Designing a minibinder against a DUF4367 domain-containing protein

The target, a DUF4367 domain-containing protein from Anaerotignum: MKKRKYVIALMVIGFIFLWNQEPPEGTGMTNRFIGTYVCETNPFYYITAYDDGIFYYYCEREGLYCKGNFREFAEHTYELAGKKINPQRIFCQDYTFQYLDGEVDLSFKKIDEIPMIVETVRELAK

The starting binder, 66 residues long: DEYQRRMNFNELRSEASKALYRGESDEEIKARLRRKIEREGIDFDPEDFAELMALVAPNREYLRRR

A model of the two together, with the target as the first chain:
């Protein structure tokens, strides 16, 4: 009896394969926090993390635009904070992490090593 | 369904970001995305394509300032 989690995992793995089109060097999926992440249960929610220690949690269709900062305080472990960000610690080793928004736990999966956002996210998240 | 449309968007978004980081112009990125859509038979709404291309310019500007 296959459980729904195996179906979801296959969909996520297939999605990752489609996004990993680059040569191995510098373009493969890594366990660093920097990059673009999509919520596993809702592909409209994103987290984009930049190498300057700034990240954005956003969903345009819901009007959600949050800016935060992060720092690594232990291996694969990051402290997140910001005006509209629940202060929290996340563990991000296997290309995924759990993210707390209020009382809601969300699972995020890396889709790209390259961080990109829409300019309105930067403007509205100030 | 609407989730599949957004998964398609996210796939092309990653393709566009890689092209941007390689230094491709907006027109080169558009051509690359159109070829990928046609070659793979991706169902992709023109409004989603416009949204995706609107993503590219601000990120190009960010990279230039960095």
């Amino acid at each position: 009896m296959k459980k729904r989690k195996y179906v979801i995992a296959l969909m996520v793995i297939g999605f990752i394969f489609l996004w990993n089109q680059e040569p191995p060097e510098g373009t493969g999926m890594t366990n660093r926090f920097i990059g673009t992440y999509v919520c596993e249960t809702n592909p409209f929610y994103y987290i984009t993390a930049y190498d300057d220690g700034i990240f954005y949690y956003y969903c345009e269709r819901e009007g959600l635009y949050c800016k935060g900062n992060f720092r690594e305080f232990a291996e694969h472990t990051y402290e997140l904070a910001g005006k509209k960000i629940n202060p929290q610690r996340i563990f991000c080793q296997d290309y995924t992490f759990q993210y707390l928004d209020g009382e809601v736990d969300l699972s995020f999966k890396k889709i790209d090593e390259i961080p990109m956002i829409v300019e309105t996210v930067r403007e509205l998240a100030k | 369904d609407e989730y599949q449309r957004r998964m398609n968007f996210n796939e092309l978004r990653s393709e566009a970001s890689k092209a941007l980081y390689r230094g491709e112009s907006d027109e080169e990125i558009k051509a690359r995305l159109r070829r990928k859509i046609e070659r793979e038979g991706i169902d992709f709404d023109p409004e989603d394509f416009a949204e995706l291309m609107a993503l590219v310019a601000p990120n190009r500007e960010y990279l230039r300032r960095r």

The binder meets the target with its first and third helices. Helix 1 runs from the target's Pro43–Phe44 loop, past the strand residues Tyr46, Ile111 and Asp112, to a loop carrying Ile114 and Met116. Helix 3 lies against target Met116, Ile117 and Val118 and reaches Tyr50. All structures and binding outcomes here come from prediction, and none has been measured. Each variant is built on, and compared with, the best design so far, called the reference. Edits always refer to binder residues.

1. Met7→Arg and Tyr21→Gln are made together in helix 1, where Met7 rests on target Pro43 and Tyr21 on target Ile114. The variant is a better predicted binder and becomes the reference. Both new side chains keep the same partners, but the binder shifts, and its Glu2 leaves target Phe44 while its Arg66 loses a salt bridge to target Asp51. These contacts do not explain the gain, and neither edit can be credited alone.

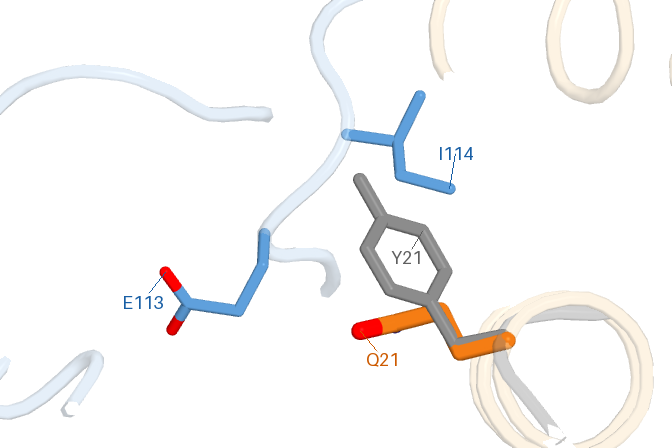
Tyr21→Gln near target Glu113 and Ile114, with the old binder laid onto the new pose, the old side chain in gray, the new one in orange and target residues in blue. The close-ups each come from a single predicted structure, whose polar contacts are dashed; the description keeps to bonds found in a majority of the models.

2. Next come Tyr3→Phe and Pro58→Ala. Tyr3 lies against target Asn42, Pro43 and Phe44 and hydrogen-bonds to Asn42, while Pro58, in helix 3, has no stable partner in the reference. Predicted affinity increases, and both edits are carried forward. Phe3 keeps the packing without the hydrogen bond, Ala58 reaches target Met116, and binder Arg13 gains a hydrogen bond to target Thr36. Replacing proline may steady the helix, though the two effects cannot be separated.

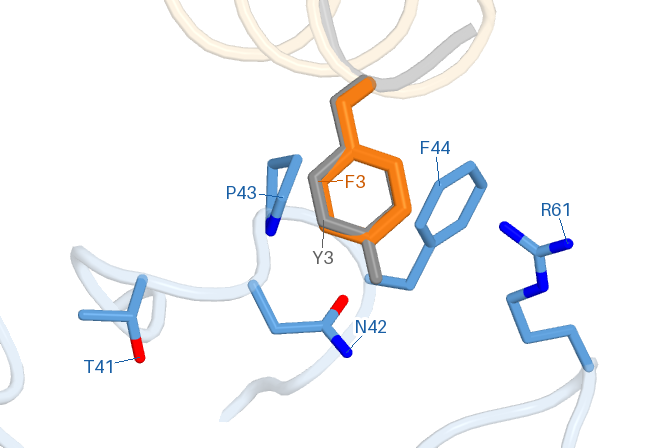
Tyr3→Phe beside target Asn42, Pro43 and Phe44.

3. Arg13→Gln changes a helix 1 residue that forms a salt bridge with target Asp112 and hydrogen-bonds to Thr36 and the Met116 backbone. The edit is computed to be strongly unfavorable, so Arg13 stays. Gln13 merely packs against target Met116, the binder moves, and its Asn59 loses hold of target Asp112 and Ile114. In this setting, the shorter, neutral side chain apparently cannot replace arginine's polar network.

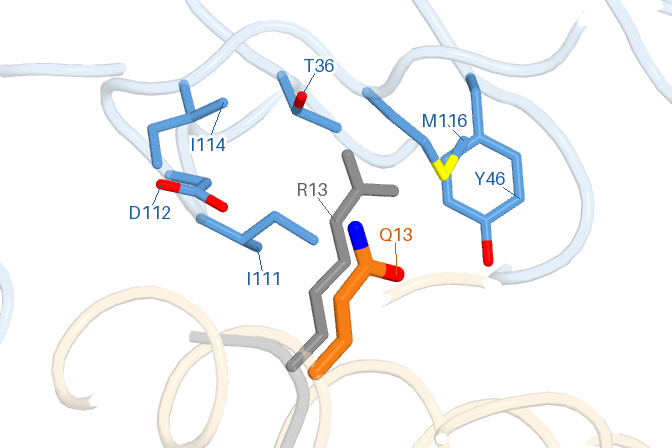
Arg13→Gln among target Thr36, Asp112 and Met116.

4. Asn59→Ala removes a helix 3 amide that hydrogen-bonds to target Asp112 and touches Ile114. The result is a better predicted binder and the new reference. Ala59 sits against target Met116. Binder Arg13 gives up target Thr36 and its Asp112 salt bridge to lie on Ile111, while binder Asn10 picks up target Val38. A small nonpolar group may suit the hydrophobic surface here well enough to outweigh the lost polar bonds.

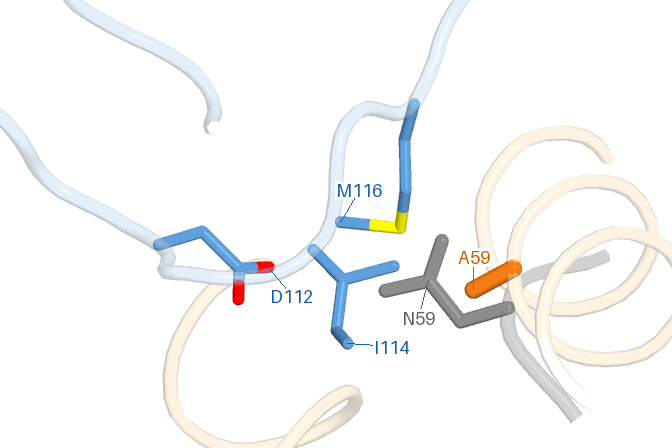
Asn59→Ala near target Asp112, Ile114 and Met116.

5. Arg6→Met is paired with Tyr62→Phe. Arg6, in helix 1, lies across target Pro43, Phe44 and Tyr46 and hydrogen-bonds to Tyr46. Tyr62, in helix 3, contacts target Tyr50, Asp51, Ile114 and Pro115 and hydrogen-bonds to Asp51. Predicted affinity decreases sharply, and the pair is dropped. The variant has no reliable placement on the target, so new contacts cannot be read. Each edit removes a hydrogen-bonding group, and either or both could be responsible.

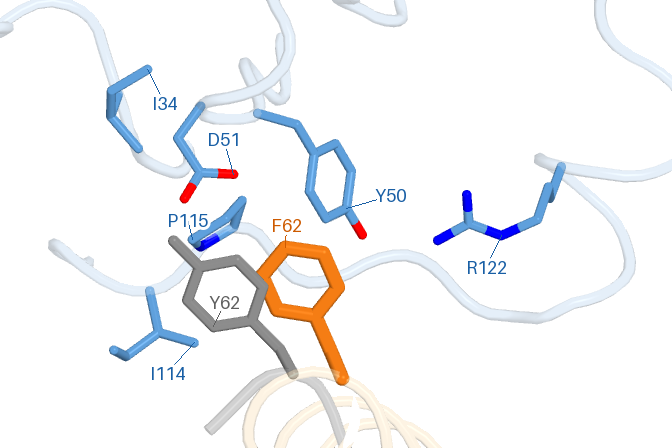
Tyr62→Phe near target Tyr50, Asp51, Ile114 and Pro115, with the variant laid onto the earlier design's pose.

6. Asn10→Trp enlarges a helix 1 residue that sits against target Val38, Tyr46 and Ile111, with hydrogen bonds to Tyr46 and the Pro43 backbone. This is a much poorer predicted binder, and Asn10 is retained. Trp10 keeps the packing and the backbone bond but loses the bond to Tyr46, and binder Ser14 loses its bond to the target Ile111 backbone. The ring is probably too bulky for a spot that suits a compact amide.

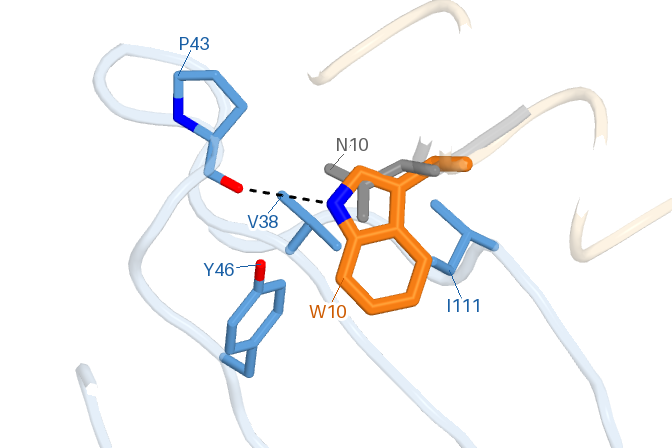
Asn10→Trp among target Val38, Pro43, Tyr46 and Ile111.

7. Arg13→Gln is tried again, now with Ala59 in place. In this reference, Arg13 lies on target Ile111 and hydrogen-bonds to the Met116 backbone. The edit is computed to be favorable and joins the reference. Gln13 hydrogen-bonds to target Asp112 and packs against it and Met116, while binder Ser14, Ser17 and Leu20 settle onto target Ile111, Asp112 and Ile114, respectively. Only position 59 distinguishes this variant from variant 3. Plausibly, removing Asn59 frees Asp112 for glutamine, and arginine, already without its salt bridge, has less to lose. The value of an edit can depend on its neighbors.

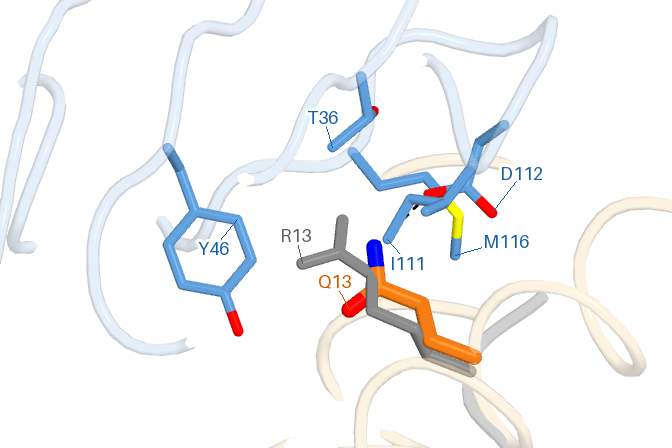
Arg13→Gln among target Ile111, Asp112 and Met116.

8. Leu63→Met alters a helix 3 residue that touches target Ile114. Predicted affinity is essentially unchanged, and the reference keeps leucine. Met63 makes the same contact, as might be expected of a nonpolar side chain of similar size.

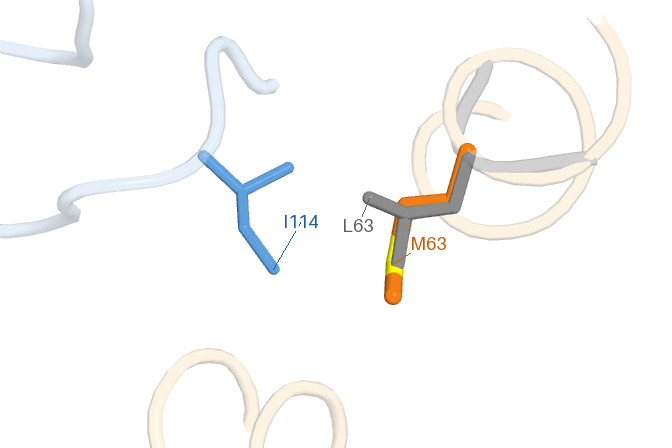
Leu63→Met beside target Ile114.

9. Glu51→Gln neutralizes a helix 3 residue that lies close to the like charge of target Glu60. The edit is computed to be about neutral and is not kept. Gln51 hydrogen-bonds to Glu60, which looks like an improvement on paper. Water may already screen the repulsion, leaving little to gain.

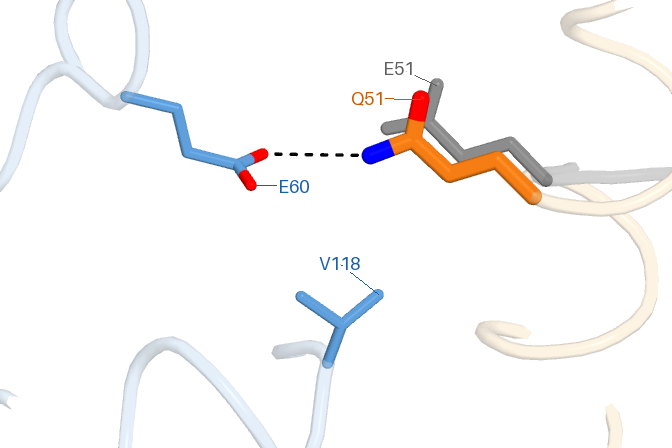
Glu51→Gln near target Glu60 and Val118.

10. Leu55→Phe puts a ring in helix 3 where leucine nestles against target Met116, Ile117 and Val118. Predicted affinity decreases greatly, and Leu55 stays. Phe55 retains Met116 and Val118 but loses Ile117. On helix 1, Gln13 loses its hydrogen bond to target Asp112, and Ser14 and Ser17 lose packing on target Ile111 and Asp112. The larger, rigid group seems to fit badly enough to disturb the neighboring helix.

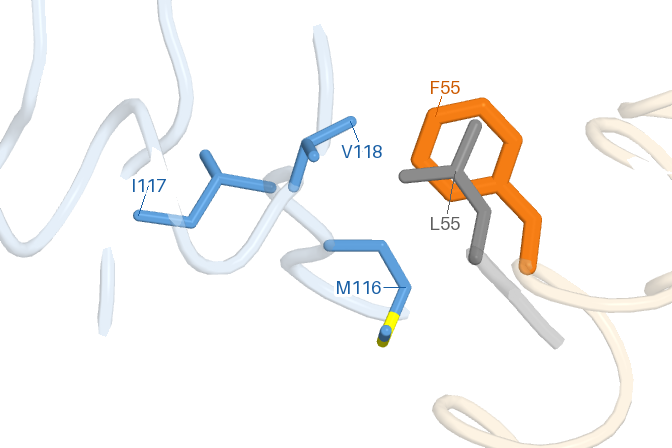
Leu55→Phe against target Met116, Ile117 and Val118.

11. Arg6→Trp replaces the side chain that spans target Pro43, Phe44 and Tyr46 and hydrogen-bonds to Tyr46. The variant is a far poorer predicted binder and is set aside. Trp6 keeps Pro43 and Phe44 and reaches target Val38 and Cys39, but it abandons Tyr46. Binder Phe3, Arg7 and Asn10 also lose contacts with target Asn42 or Pro43. Arginine's flexible stem and polar tip probably serve this site in a way that a hydrophobic replacement cannot.

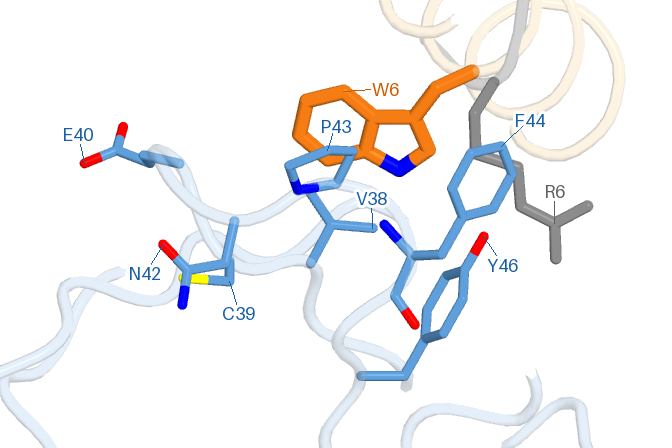
Arg6→Trp near target Val38, Cys39, Pro43, Phe44 and Tyr46.

12. Arg6→Ala and Leu55→Ala trim both helices, at the residue bonded to target Tyr46 and the one resting on target Met116, Ile117 and Val118. Together they are computed to be highly unfavorable, and neither is adopted. No dependable bound arrangement emerges. Lost packing is a likely cause, but the share due to each edit is unknown.

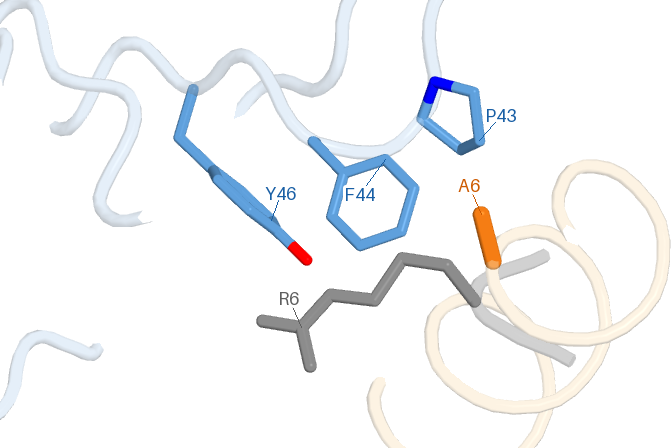
Arg6→Ala near target Pro43, Phe44 and Tyr46, with the variant laid onto the earlier design's pose.

13. Ala59→Asp introduces a charge where alanine touches target Met116. Predicted affinity decreases, so Ala59 remains. Asp59 contacts target Ile114 and lies near the negative Asp112. The binder shifts, and its Arg6 forms a salt bridge with target Glu119 while losing its packing on Tyr46. Repulsion is a reasonable explanation, though neutral asparagine also fared worse than alanine, suggesting that small size and nonpolar character matter too.

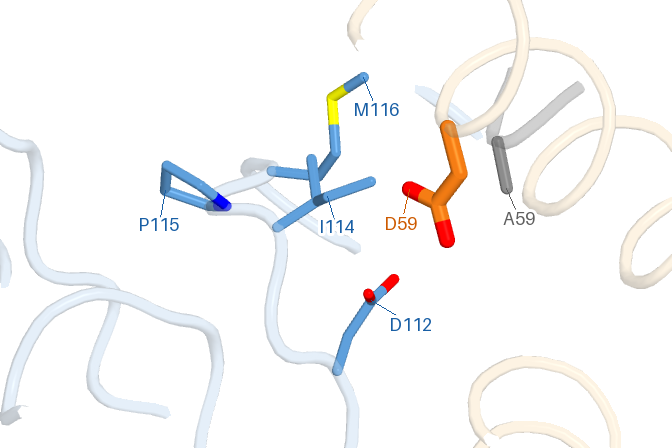
Ala59→Asp near target Asp112, Ile114 and Met116.

14. Glu2→Phe is combined with Leu63→Ile. Glu2, at the start of helix 1, forms a salt bridge with target Arg61, and Leu63 touches target Ile114. The variant is a comparable predicted binder, and the reference stands. Phe2 lies against target Phe44 and Arg61, whereas Ile63 only grazes target Ile114 and binder Tyr62 loses contact with it. The edits may each matter little, or they may offset one another.

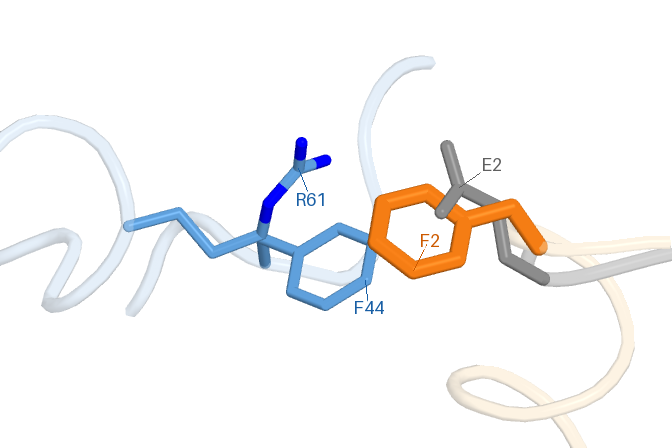
Glu2→Phe beside target Phe44 and Arg61.

15. Asn10→Tyr and Gln13→Leu replace two amides in helix 1. Asn10 hydrogen-bonds to target Tyr46 and the Pro43 backbone, and Gln13 to target Asp112. A large decrease in predicted affinity follows, and both edits are discarded. The binder shifts and these hydrogen bonds disappear, leaving Tyr10 on target Val38 and Ile111 and Leu13 on target Met116. The result agrees with the cost of tryptophan at position 10, but it cannot tell us what Leu13 does alone.

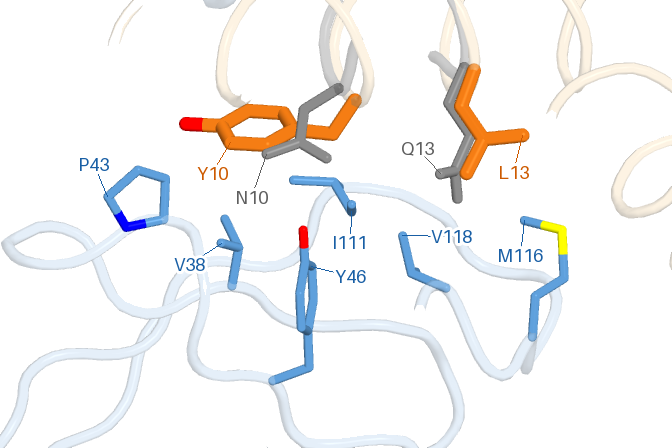
Asn10→Tyr and Gln13→Leu near target Val38, Tyr46, Ile111 and Met116, with the old binder laid onto the new pose.

16. Phe3→Met exchanges the ring lying on target Asn42, Pro43 and Phe44 for a flexible chain. Predicted affinity holds about level, and Phe3 is kept. Met3 loses Asn42 but still covers Pro43 and Phe44, and binder Tyr62 loses its packing on target Asp51. Nonpolar coverage of the loop appears to be enough, with or without a ring.

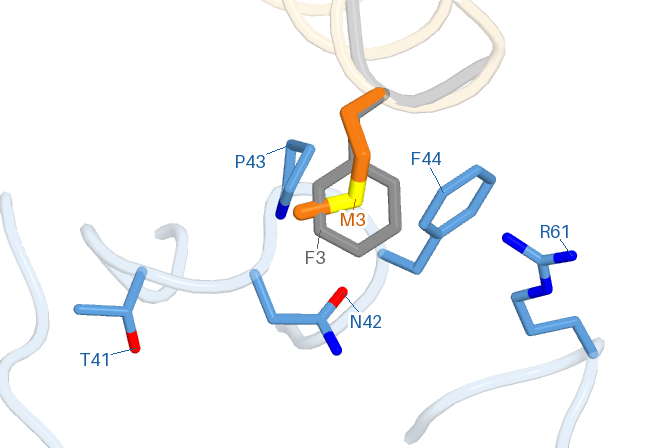
Phe3→Met beside target Asn42, Pro43 and Phe44.

17. Glu2→Ala removes the carboxylate that pairs with target Arg61. The computed effect is negligible, and the reference is unchanged. Ala2 only brushes target Phe44 and Arg61. As variant 14 also suggests, this salt bridge at the end of the helix seems to contribute little.

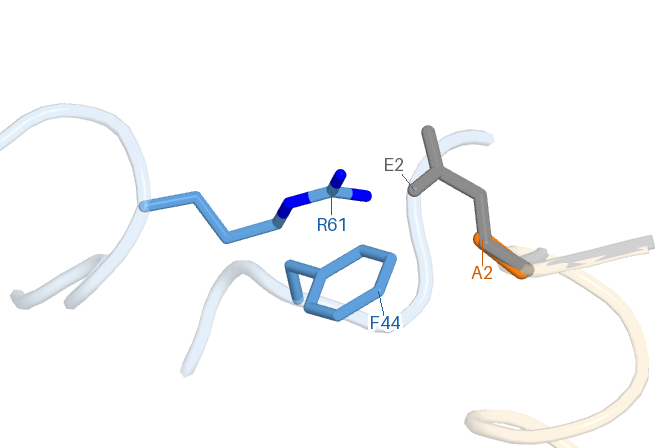
Glu2→Ala near target Phe44 and Arg61.

18. Arg6→Phe comes with Tyr62→Arg. Arg6 hydrogen-bonds to target Tyr46 beside Pro43 and Phe44, while Tyr62 hydrogen-bonds to target Asp51 and lies among Tyr50, Ile114 and Pro115. The pair makes a much poorer predicted binder and is not carried forward. Its position on the target is too uncertain to assign contacts. Losing Arg6 could be enough, given variant 11, so the effect of Arg62 is unresolved.

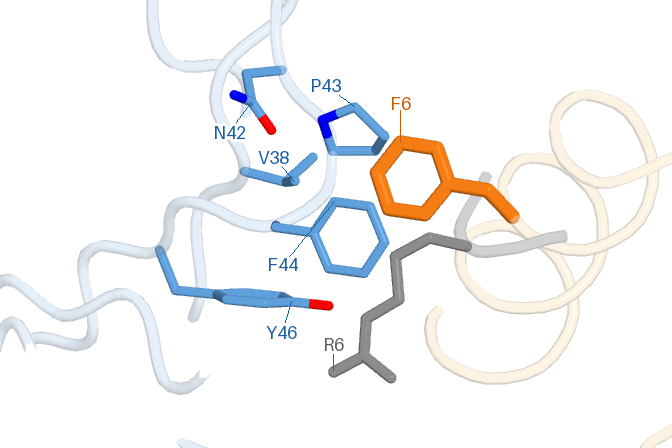
Arg6→Phe near target Pro43, Phe44 and Tyr46, with the variant laid onto the earlier design's pose.

The best design overall is variant 7, which carries Tyr3→Phe, Met7→Arg, Arg13→Gln, Tyr21→Gln, Pro58→Ala and Asn59→Ala. It is a far better predicted binder than the starting design, and its interface is modelled with confidence.

Its sequence: DEFQRRRNFNELQSEASKALQRGESDEEIKARLRRKIEREGIDFDPEDFAELMALVAAAREYLRRR

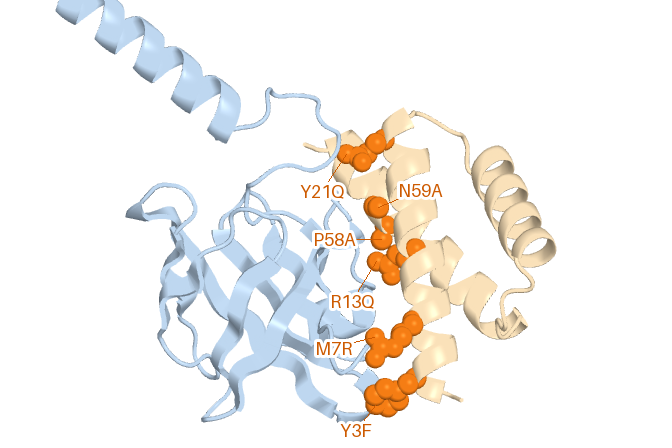
The whole final complex, with the target in pale blue, the binder in pale orange and the side chains that differ from the start as orange spheres.

What does this target want from a binder? Around target Pro43, Phe44 and Tyr46, the predictions favor side chains that both pack and hydrogen-bond: a long arginine at binder position 6 and a compact asparagine at 10, each bonded to Tyr46. Position 3 covers the same loop, and phenylalanine and methionine serve about equally.

Along target Asp112 to Val118, the predictions favor close fit over bulk. They prefer leucine at binder position 55, alanine at 59 and, provided that alanine is present, glutamine at 13 to bond with Asp112. Binder Tyr62 links target Tyr50 and Asp51 to Ile114 and Pro115 and is prudent to keep, although it is only ever edited together with Arg6. Binder Phe3, Arg7, Gln21 and Ala58 arrive in favorable pairs, so their individual worth is uncertain, while positions 2, 51 and 63 tolerate the edits tried without predicted gain.

The predictions argue against aromatic rings at binder positions 6, 10 and 55, against a negative charge at 59, and against trading the hydrogen bonds to target Tyr46 for more hydrophobic bulk.